User: What is the target, and where does the binder sit?

Model: It is the eukaryotic Protein C10, or possibly one domain of it. The binder, a nanobody, sits on a mostly helical surface mixing methionines, other nonpolar residues and lysines.

User: Here is the target: MEPKTLTVDEARSAIREVVAAFNEPANLEKMNKARAEAGDDLAKMMQIVVPVALQIQTEVIKKYGFEPDNKGVMAFTMAIKAHSPNDEEISRLEAELKKKFLPQKKN

And the starting nanobody: EVKLVESGGGLVQPGGSLRLSCAASGSIFRNYYMGWYRQTPGKQRDLVADIDIDGSTNYGDSVKGRFTISRDNTKNTVYLQMNSLKPEDTAVYYCYGALLAWLDYWGQGTQVTVSS

Backbone model:
């Protein structure tokens, strides 16, 4: 099956919407709580953090024609990342999003 | 920390074969989406092949039937078998891995050149 693609304009709009969704205060709190619970345990990150991140992104990924499941989020993300080498805004916003998913270090 | 190291690139004649390897270091490899992308100067990185955590694979149209992606979780390595190589396959090939969609890593790239 062909990978689904986005134009650069669609990718910019999509990543801006994703960032806005994660930066909503209630969503930011949910993500921070999930990450703190998972710590640096990658299996726990899959069980606890991923469902929260999927829920936050559901309306955005559906808007751009992707299924609201983990494979759809991956396909959506890859369609945006295809533009990163040639678009400074997309690259910058990806870096911001990546920080929200980094495993927490133990003190 | 995850680091990805590609190997196996080089110069090959049209019709030839190469096998690329990407060795992953760091934590749990089997939970990673893994892929190969390629880039020519002035163009975007294009999907060549990927393999999801459940083993399902996907290929770019221009390589279907010629390239095969596989993974060996015991060696933390993903492979790209490249057969029937054409001059248009000339590119830098990058290994890519992601645990979560936005938590991802790129290798440094390995050059593949297909030329007479």
């Amino acid at each position: 099956m062909e990978p689904k693609t986005l134009t650069v304009d669609e990718a910019r709009s999509a990543i801006r919407e994703v960032v806005a969704a994660f930066n909503e205060p209630a969503n930011l709190e949910k993500m921070n709580k999930a990450r703190a619970e998972a710590g640096d345990d990658l299996a726990k990150m899959m069980q606890i953090v991923v469902p929260v991140a999927l829920q936050i992104q559901t309306e955005v990924i559906k808007k751009y024609g992707f299924e609201p499941d983990n494979k759809g989020v991956m396909a959506f993300t890859m369609a945006i990342k295809a533009h990163s080498p040639n678009d400074e805004e997309i690259s910058r916003l990806e870096a911001e999003l990546k920080k929200k998913f980094l495993p927490q270090k133990k003190n | 920390e995850v680091k990805l190291v590609e190997s196996g690139g080089g110069l090959v004649q049209p019709g030839g074969s190469l096998r690329l390897s990407c060795a992953a270091s760091g934590s749990i490899f089997r939970n990673y989406y893994m892929g190969w992308y390629r880039q020519t100067p002035g163009k975007q990185r294009d999907l060549v092949a990927d393999i999801d955590i459940d083993g399902s694979t996907n290929y770019g149209d221009s390589v279907k039937g010629r390239f095969t992606i596989s993974r060996d979780n015991t060696k933390n390595t993903v492979y790209l078998q490249m057969n029937s190589l054409k001059p248009e396959d000339t590119a830098v090939y990058y290994c890519y891995g992601a645990l979560l969609a936005w938590l991802d890593y790129w290798g440094q790239g390995t050059q593949v050149t297909v030329s007479s």

How are changes judged?

Model: Structures and outcomes alike are computed predictions, with no lab measurement behind them. Each variant is compared with the baseline, the best design so far. Changes are always to the nanobody, numbered sequentially rather than by an antibody scheme.

User: Take Leu103→Phe with Asp104→Leu, in CDR3. Leu103 rests on the target's Lys98 and Phe101, while Asp104 salt-bridges its Lys81 and makes a backbone hydrogen bond to Lys98. True or false: predicted binding changes very little.

Model: False; it deteriorates, and no reliable pose emerges. The lost charge pair or the bulkier ring could be responsible.

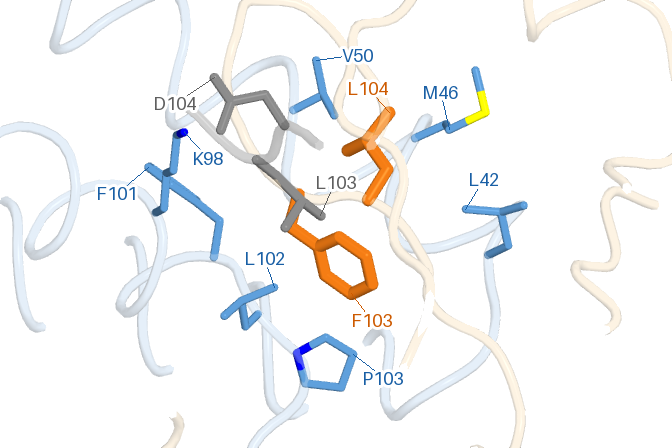
Leu103→Phe and Asp104→Leu near target Lys98 and Phe101, with old side chains gray, new ones orange and target residues blue. Only one of the repeated predictions is pictured each time, with dashes for its possible hydrogen bonds; the discussion ignores those that don't recur across predictions.

User: CDR3's Ala98 grazes the target's Met74. Would Ala98→Leu be expected to raise or lower binding?

Model: Neither, most likely. Leucine settles against Met74 and binder Tyr33 reaches target Met78, but binder Ala101 leaves target Thr77, perhaps cancelling the gain. The baseline stays.

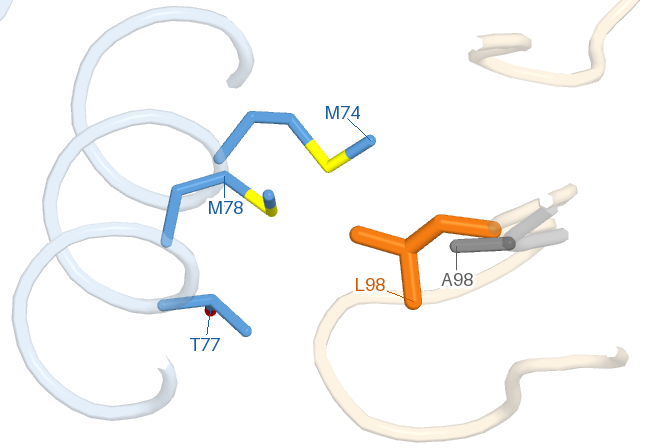
Ala98→Leu beside target Met74, Thr77 and Met78.

User: CDR3's Trp102 nestles among the target's Ile15, Phe76, Thr77, Ile80, Glu94, Leu97 and Phe101, and hydrogen-bonds to its Gln57. Could Trp102→Tyr, with Asp104→Ala at the Lys81 bridge, cost some grip?

Model: Yes, the predicted grip loosens, leaving no dependable pose. Tyrosine may underfill that pocket, though the charge disappears too.

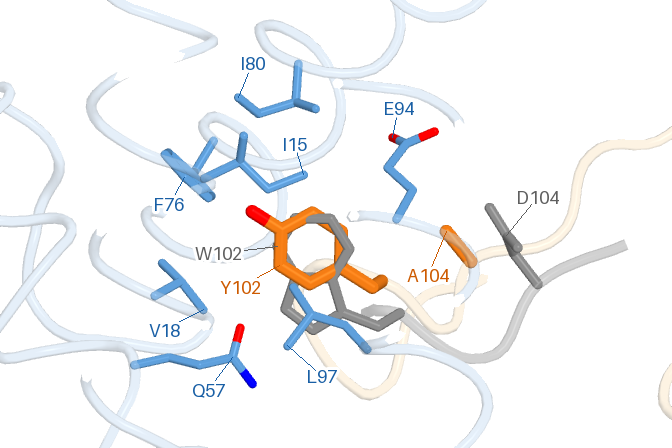
Trp102→Tyr and Asp104→Ala, with target Ile15, Gln57, Phe76 and Leu97.

User: CDR1's Ser27 has no steady partner, and CDR3's Tyr96 lies against target Met78. Is Ser27→Phe with Tyr96→Leu likely to strengthen binding?

Model: No, probably neutral, so neither is kept. Phe27 only brushes target Leu42, and Leu96 still covers Met78, suggesting that contact needs no aromatic ring.

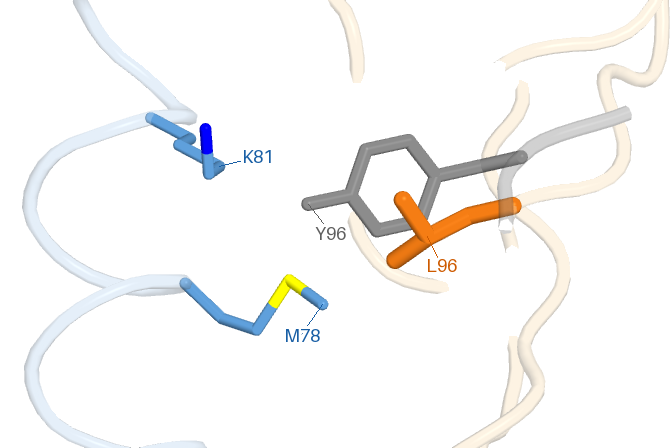
Tyr96→Leu beside target Met78 and Lys81.

User: CDR2's Asp54 salt-bridges target Lys71, and CDR3's Tyr105 skims target Lys98. What's the verdict on Asp54→Ala with Tyr105→Arg?

Model: Unfavorable, with weaker predicted binding and an uncertain pose. Removing an acid and adding a base may both suit these lysines poorly.

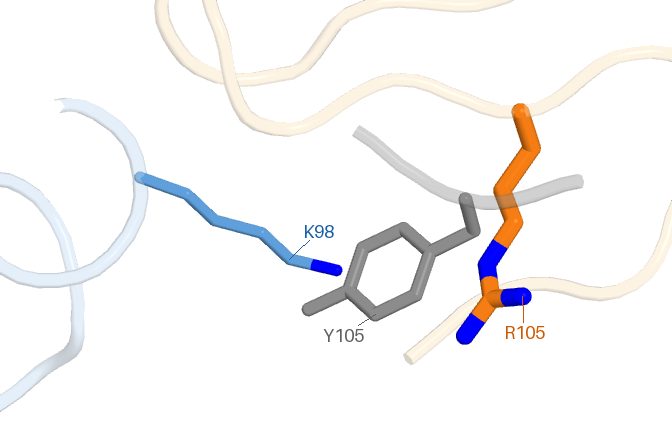
Tyr105→Arg near target Lys98.

User: Neither CDR1's Asn31 nor CDR2's Asp50 touches the target consistently. What's Asn31→Leu with Asp50→Tyr likely to do to binding?

Model: Likely enhance it, and both enter the baseline. Tyr50 lies against target Pro3 and Met78, while Leu31 just reaches Met46. The binder's framework engages too: Tyr37 and Arg45 hydrogen-bond to the backbone of target Met78 and Lys81 respectively, and Gln39 meets Pro85. A ring plausibly suits this nonpolar patch better than a charge, though the credit is shared.

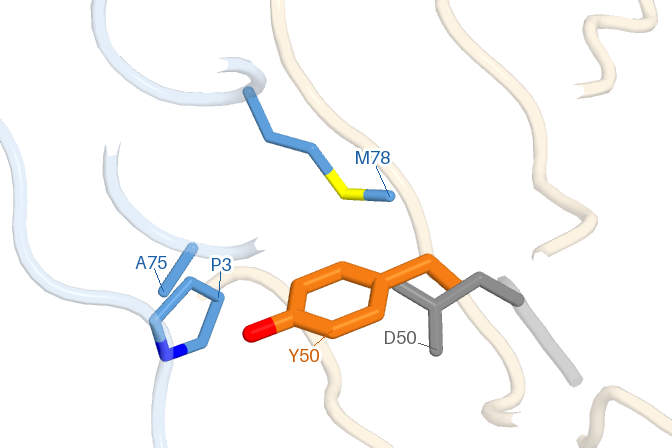
Asp50→Tyr with target Pro3, Ala75 and Met78.

User: CDR1's Ile28 leans on target Leu42. True or false: Ile28→Phe changes predicted binding very little.

Model: True, so the baseline stands. Phenylalanine takes over the Leu42 contact, apparently an even swap, while binder Leu100 loses target Met45.

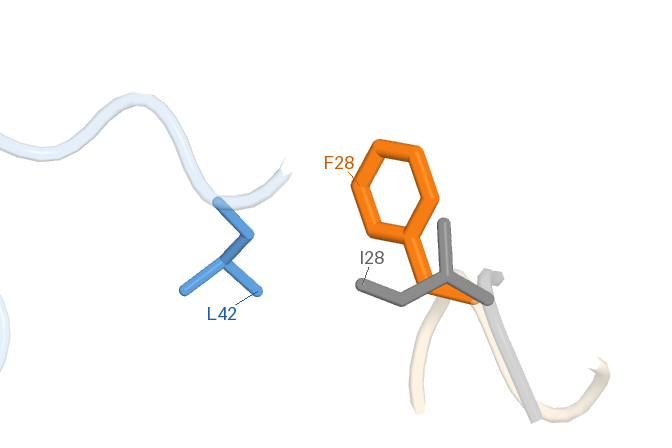
Ile28→Phe beside target Leu42.

User: CDR2's Thr57 grazes target Met1, and Trp102 fills its pocket. Would Thr57→Phe with Trp102→Gln be expected to raise or lower binding?

Model: Lower it, most likely. Phe57 hardly touches Met1, and Gln102 keeps only target Leu97 and Phe101. The pose shifts, and the recently gained framework contacts go. A smaller, polar side chain probably anchors poorly in that greasy pocket.

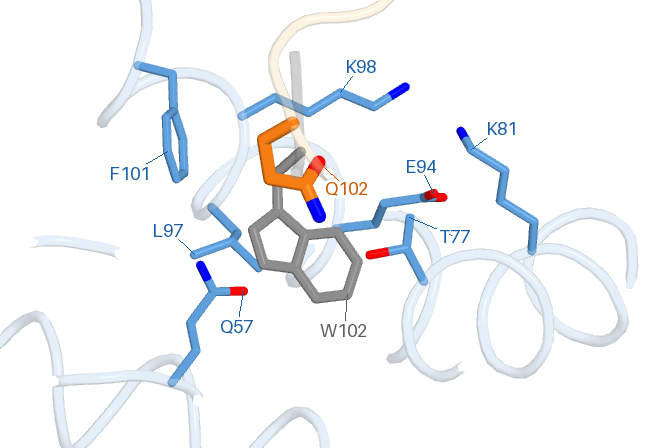
Trp102→Gln with target Gln57, Leu97 and Phe101.

User: CDR1's Tyr33 covers target Met74 and Met78. Could Tyr33→Ile, with Trp102→Val in the pocket, cost some grip?

Model: Yes, the predicted grip loosens greatly, and no credible pose remains. Both replacements are nonpolar, so lost size and shape are the likelier problem.

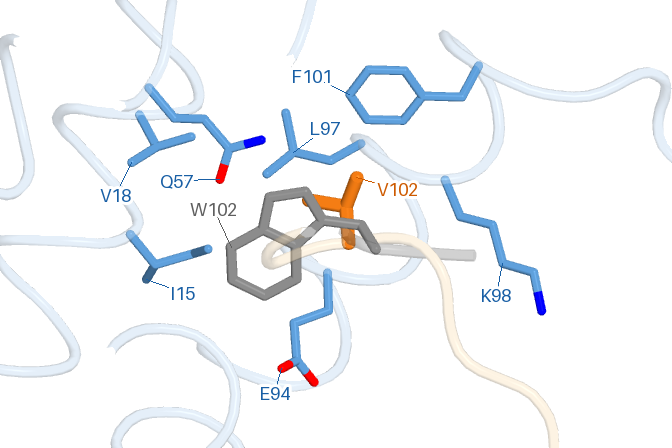
Trp102→Val with target Ile15, Gln57, Leu97 and Phe101.

User: CDR3's Ala101 sits loosely against target Val73, Met74, Thr77 and Lys81. Is Ala101→Pro likely to strengthen binding?

Model: Yes, likely, and it joins the baseline. Proline presses on Val73 and Met74, and binder Tyr96 gains target Met74 and Lys81. The ring may fill space while stiffening the loop beside Trp102. The gain comes despite losses, including binder Asp54's bridge to Lys71.

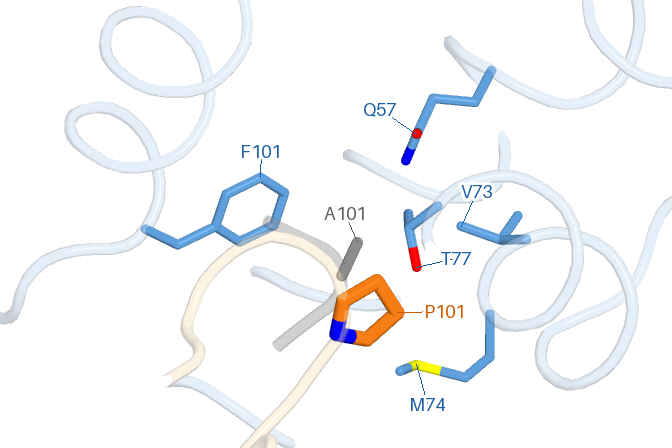
Ala101→Pro with target Val73, Met74 and Thr77.

User: CDR2's Asn58 brushes target Met1, Glu2 and Pro3, and Tyr105 skims target Lys98. What's the verdict on Asn58→Met with Tyr105→Gln?

Model: Unfavorable; predicted binding weakens. Met58 lies more closely along that terminus, but Gln105 finds no steady partner, and binder Asp104 loses its backbone bond to Lys98. Tyr105 may support the loop, though the contacts don't settle the cause.

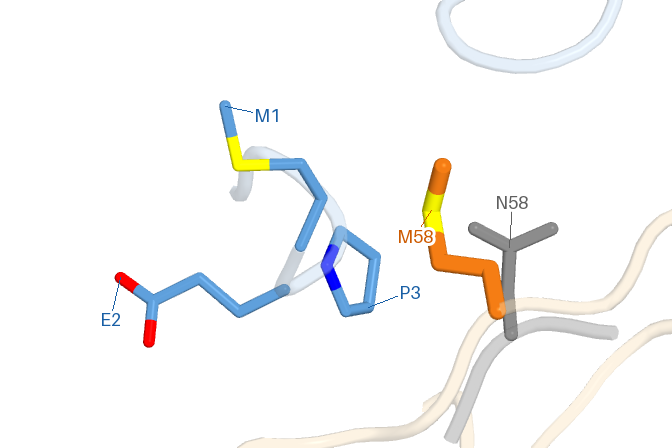
Asn58→Met beside target Met1, Glu2 and Pro3.

User: Leu103 still touches target Lys98 and Phe101, and Asp104 holds Lys81 and Lys98. What's Leu103→Ala with Asp104→Gly likely to do to binding?

Model: Likely diminish it sharply, with no trustworthy pose. The pair strips away nonpolar surface and a charge, and glycine may slacken the loop.

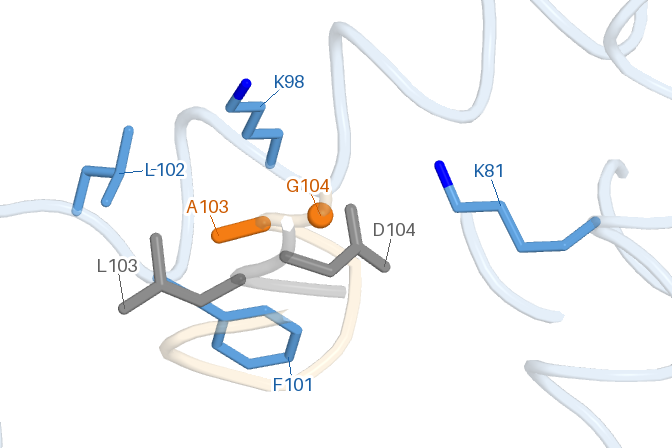
Leu103→Ala and Asp104→Gly with target Lys81, Lys98 and Phe101.

User: CDR3's Leu100 touches target Val50 and Phe101, and Trp102 occupies the pocket. True or false: Leu100→Ile with Trp102→Met changes predicted binding very little.

Model: False; it deteriorates badly. Ile100 keeps both partners and adds target Met46, but Met102 holds only Thr77, Leu97 and Phe101, and binder Leu103 loses its contacts. The underfilled pocket is the likelier culprit.

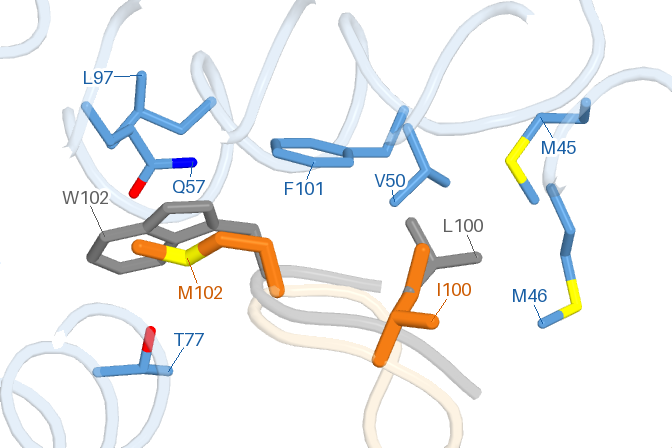
Leu100→Ile and Trp102→Met with target Met46, Val50, Leu97 and Phe101.

User: In this baseline, Ile28 has no steady contact and Ala98 rests on target Met74. Would Ile28→Phe with Ala98→Leu be expected to raise or lower binding?

Model: Raise it, most likely, and both are carried forward. Phe28 reaches target Leu42, Leu98 spans Met74, Thr77 and Met78, and binder Asp54 regains Lys71. Each was neutral alone on an earlier baseline, so the benefit may depend on their pairing or on intervening changes such as Pro101.

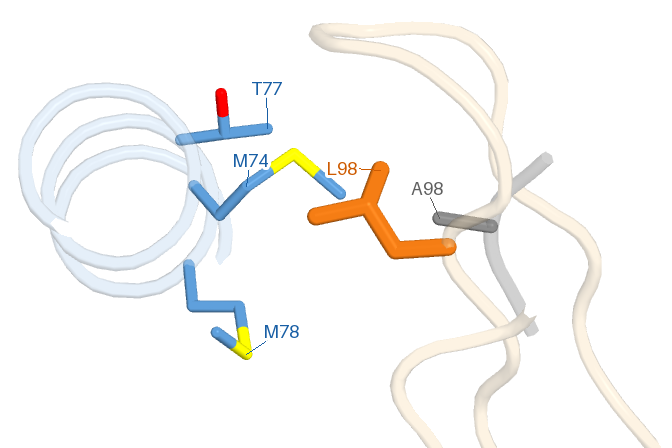
Ala98→Leu against target Met74, Thr77 and Met78.

User: Phe28 now touches target Leu42, and Asp104 pairs with target Lys81. Could Phe28→Met with Asp104→Glu cost some grip?

Model: Yes, the predicted grip loosens markedly. Met28 loses Leu42 and the pose shifts. Glu104 bridges both Lys81 and Lys98, but also approaches the target's like-charged Glu94. Repulsion or lost packing may outweigh the extra bridge.

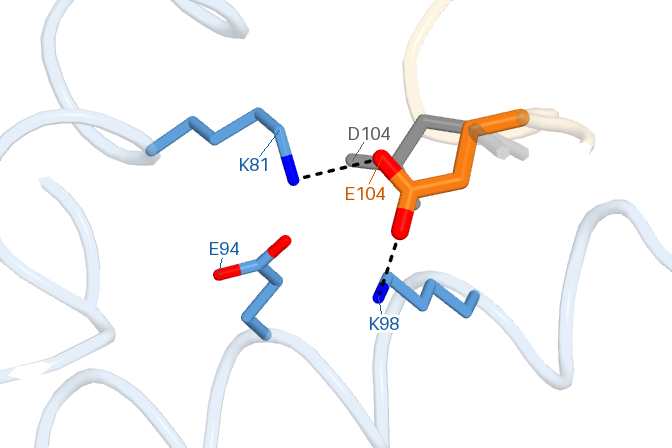
Asp104→Glu among target Lys81, Glu94 and Lys98.

User: Tyr50 covers target Pro3 and Met78, and Leu98 covers Met74, Thr77 and Met78. Is reverting them, Tyr50→Asp with Leu98→Ala, likely to strengthen binding?

Model: No, it probably weakens it greatly. Asp50 has no steady partner, Ala98 scarcely reaches Met74, and binder Tyr37 loses its bond to the Met78 backbone. That methionine patch seems to need bulky cover.

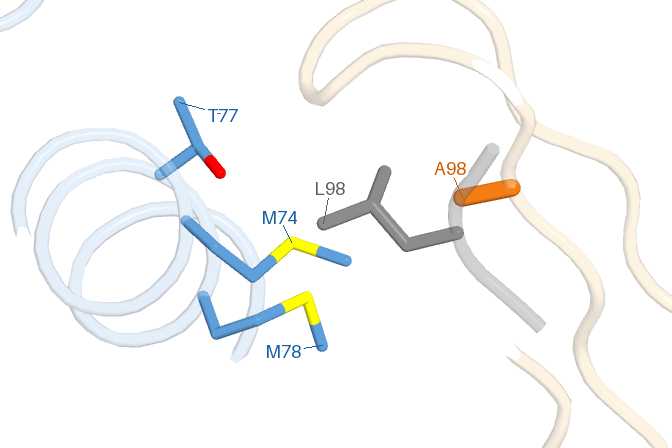
Leu98→Ala beside target Met74, Thr77 and Met78.

User: Which design comes out best?

Model: The one carrying Ile28→Phe, Asn31→Leu, Asp50→Tyr, Ala98→Leu and Ala101→Pro. It has a confidently modelled interface and far better predicted binding than the start.

Its sequence is: EVKLVESGGGLVQPGGSLRLSCAASGSFFRLYYMGWYRQTPGKQRDLVAYIDIDGSTNYGDSVKGRFTISRDNTKNTVYLQMNSLKPEDTAVYYCYGLLLPWLDYWGQGTQVTVSS

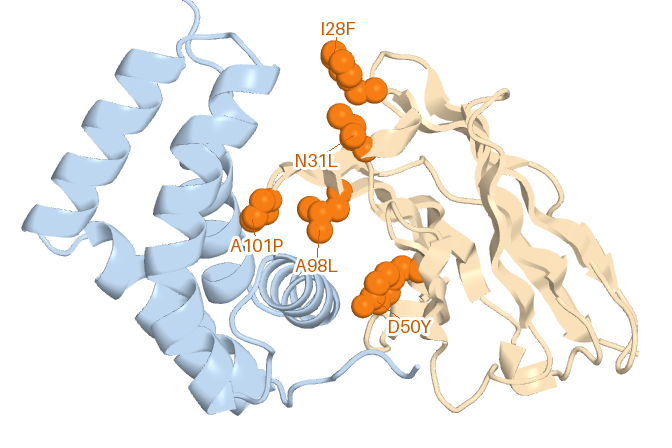
The final complex, target pale blue and binder pale orange, with side chains that differ from the start as orange spheres.

User: So what does this target want from a binder?

Model: The predictions favor tryptophan at binder position 102, filling the pocket by target Ile15, Phe76, Leu97 and Phe101 and bonding to Gln57. Around it, they favor proline at 101, leucines at 100 and 103, and aspartate at 104 facing target Lys81.

They also favor bulky cover for target Met74 and Met78, from binder Tyr33, Tyr50 and Leu98. At the edges, binder Phe28 and Leu31 meet target Leu42 and Met46, and acids at 52 and 54 pair with Lys71.

They disfavor shrinking Trp102, replacing Asp104 even with glutamate, trading Tyr105 for arginine or glutamine, and uncovering the methionine patch. Each of those was tried only alongside another change, so individual blame remains an inference.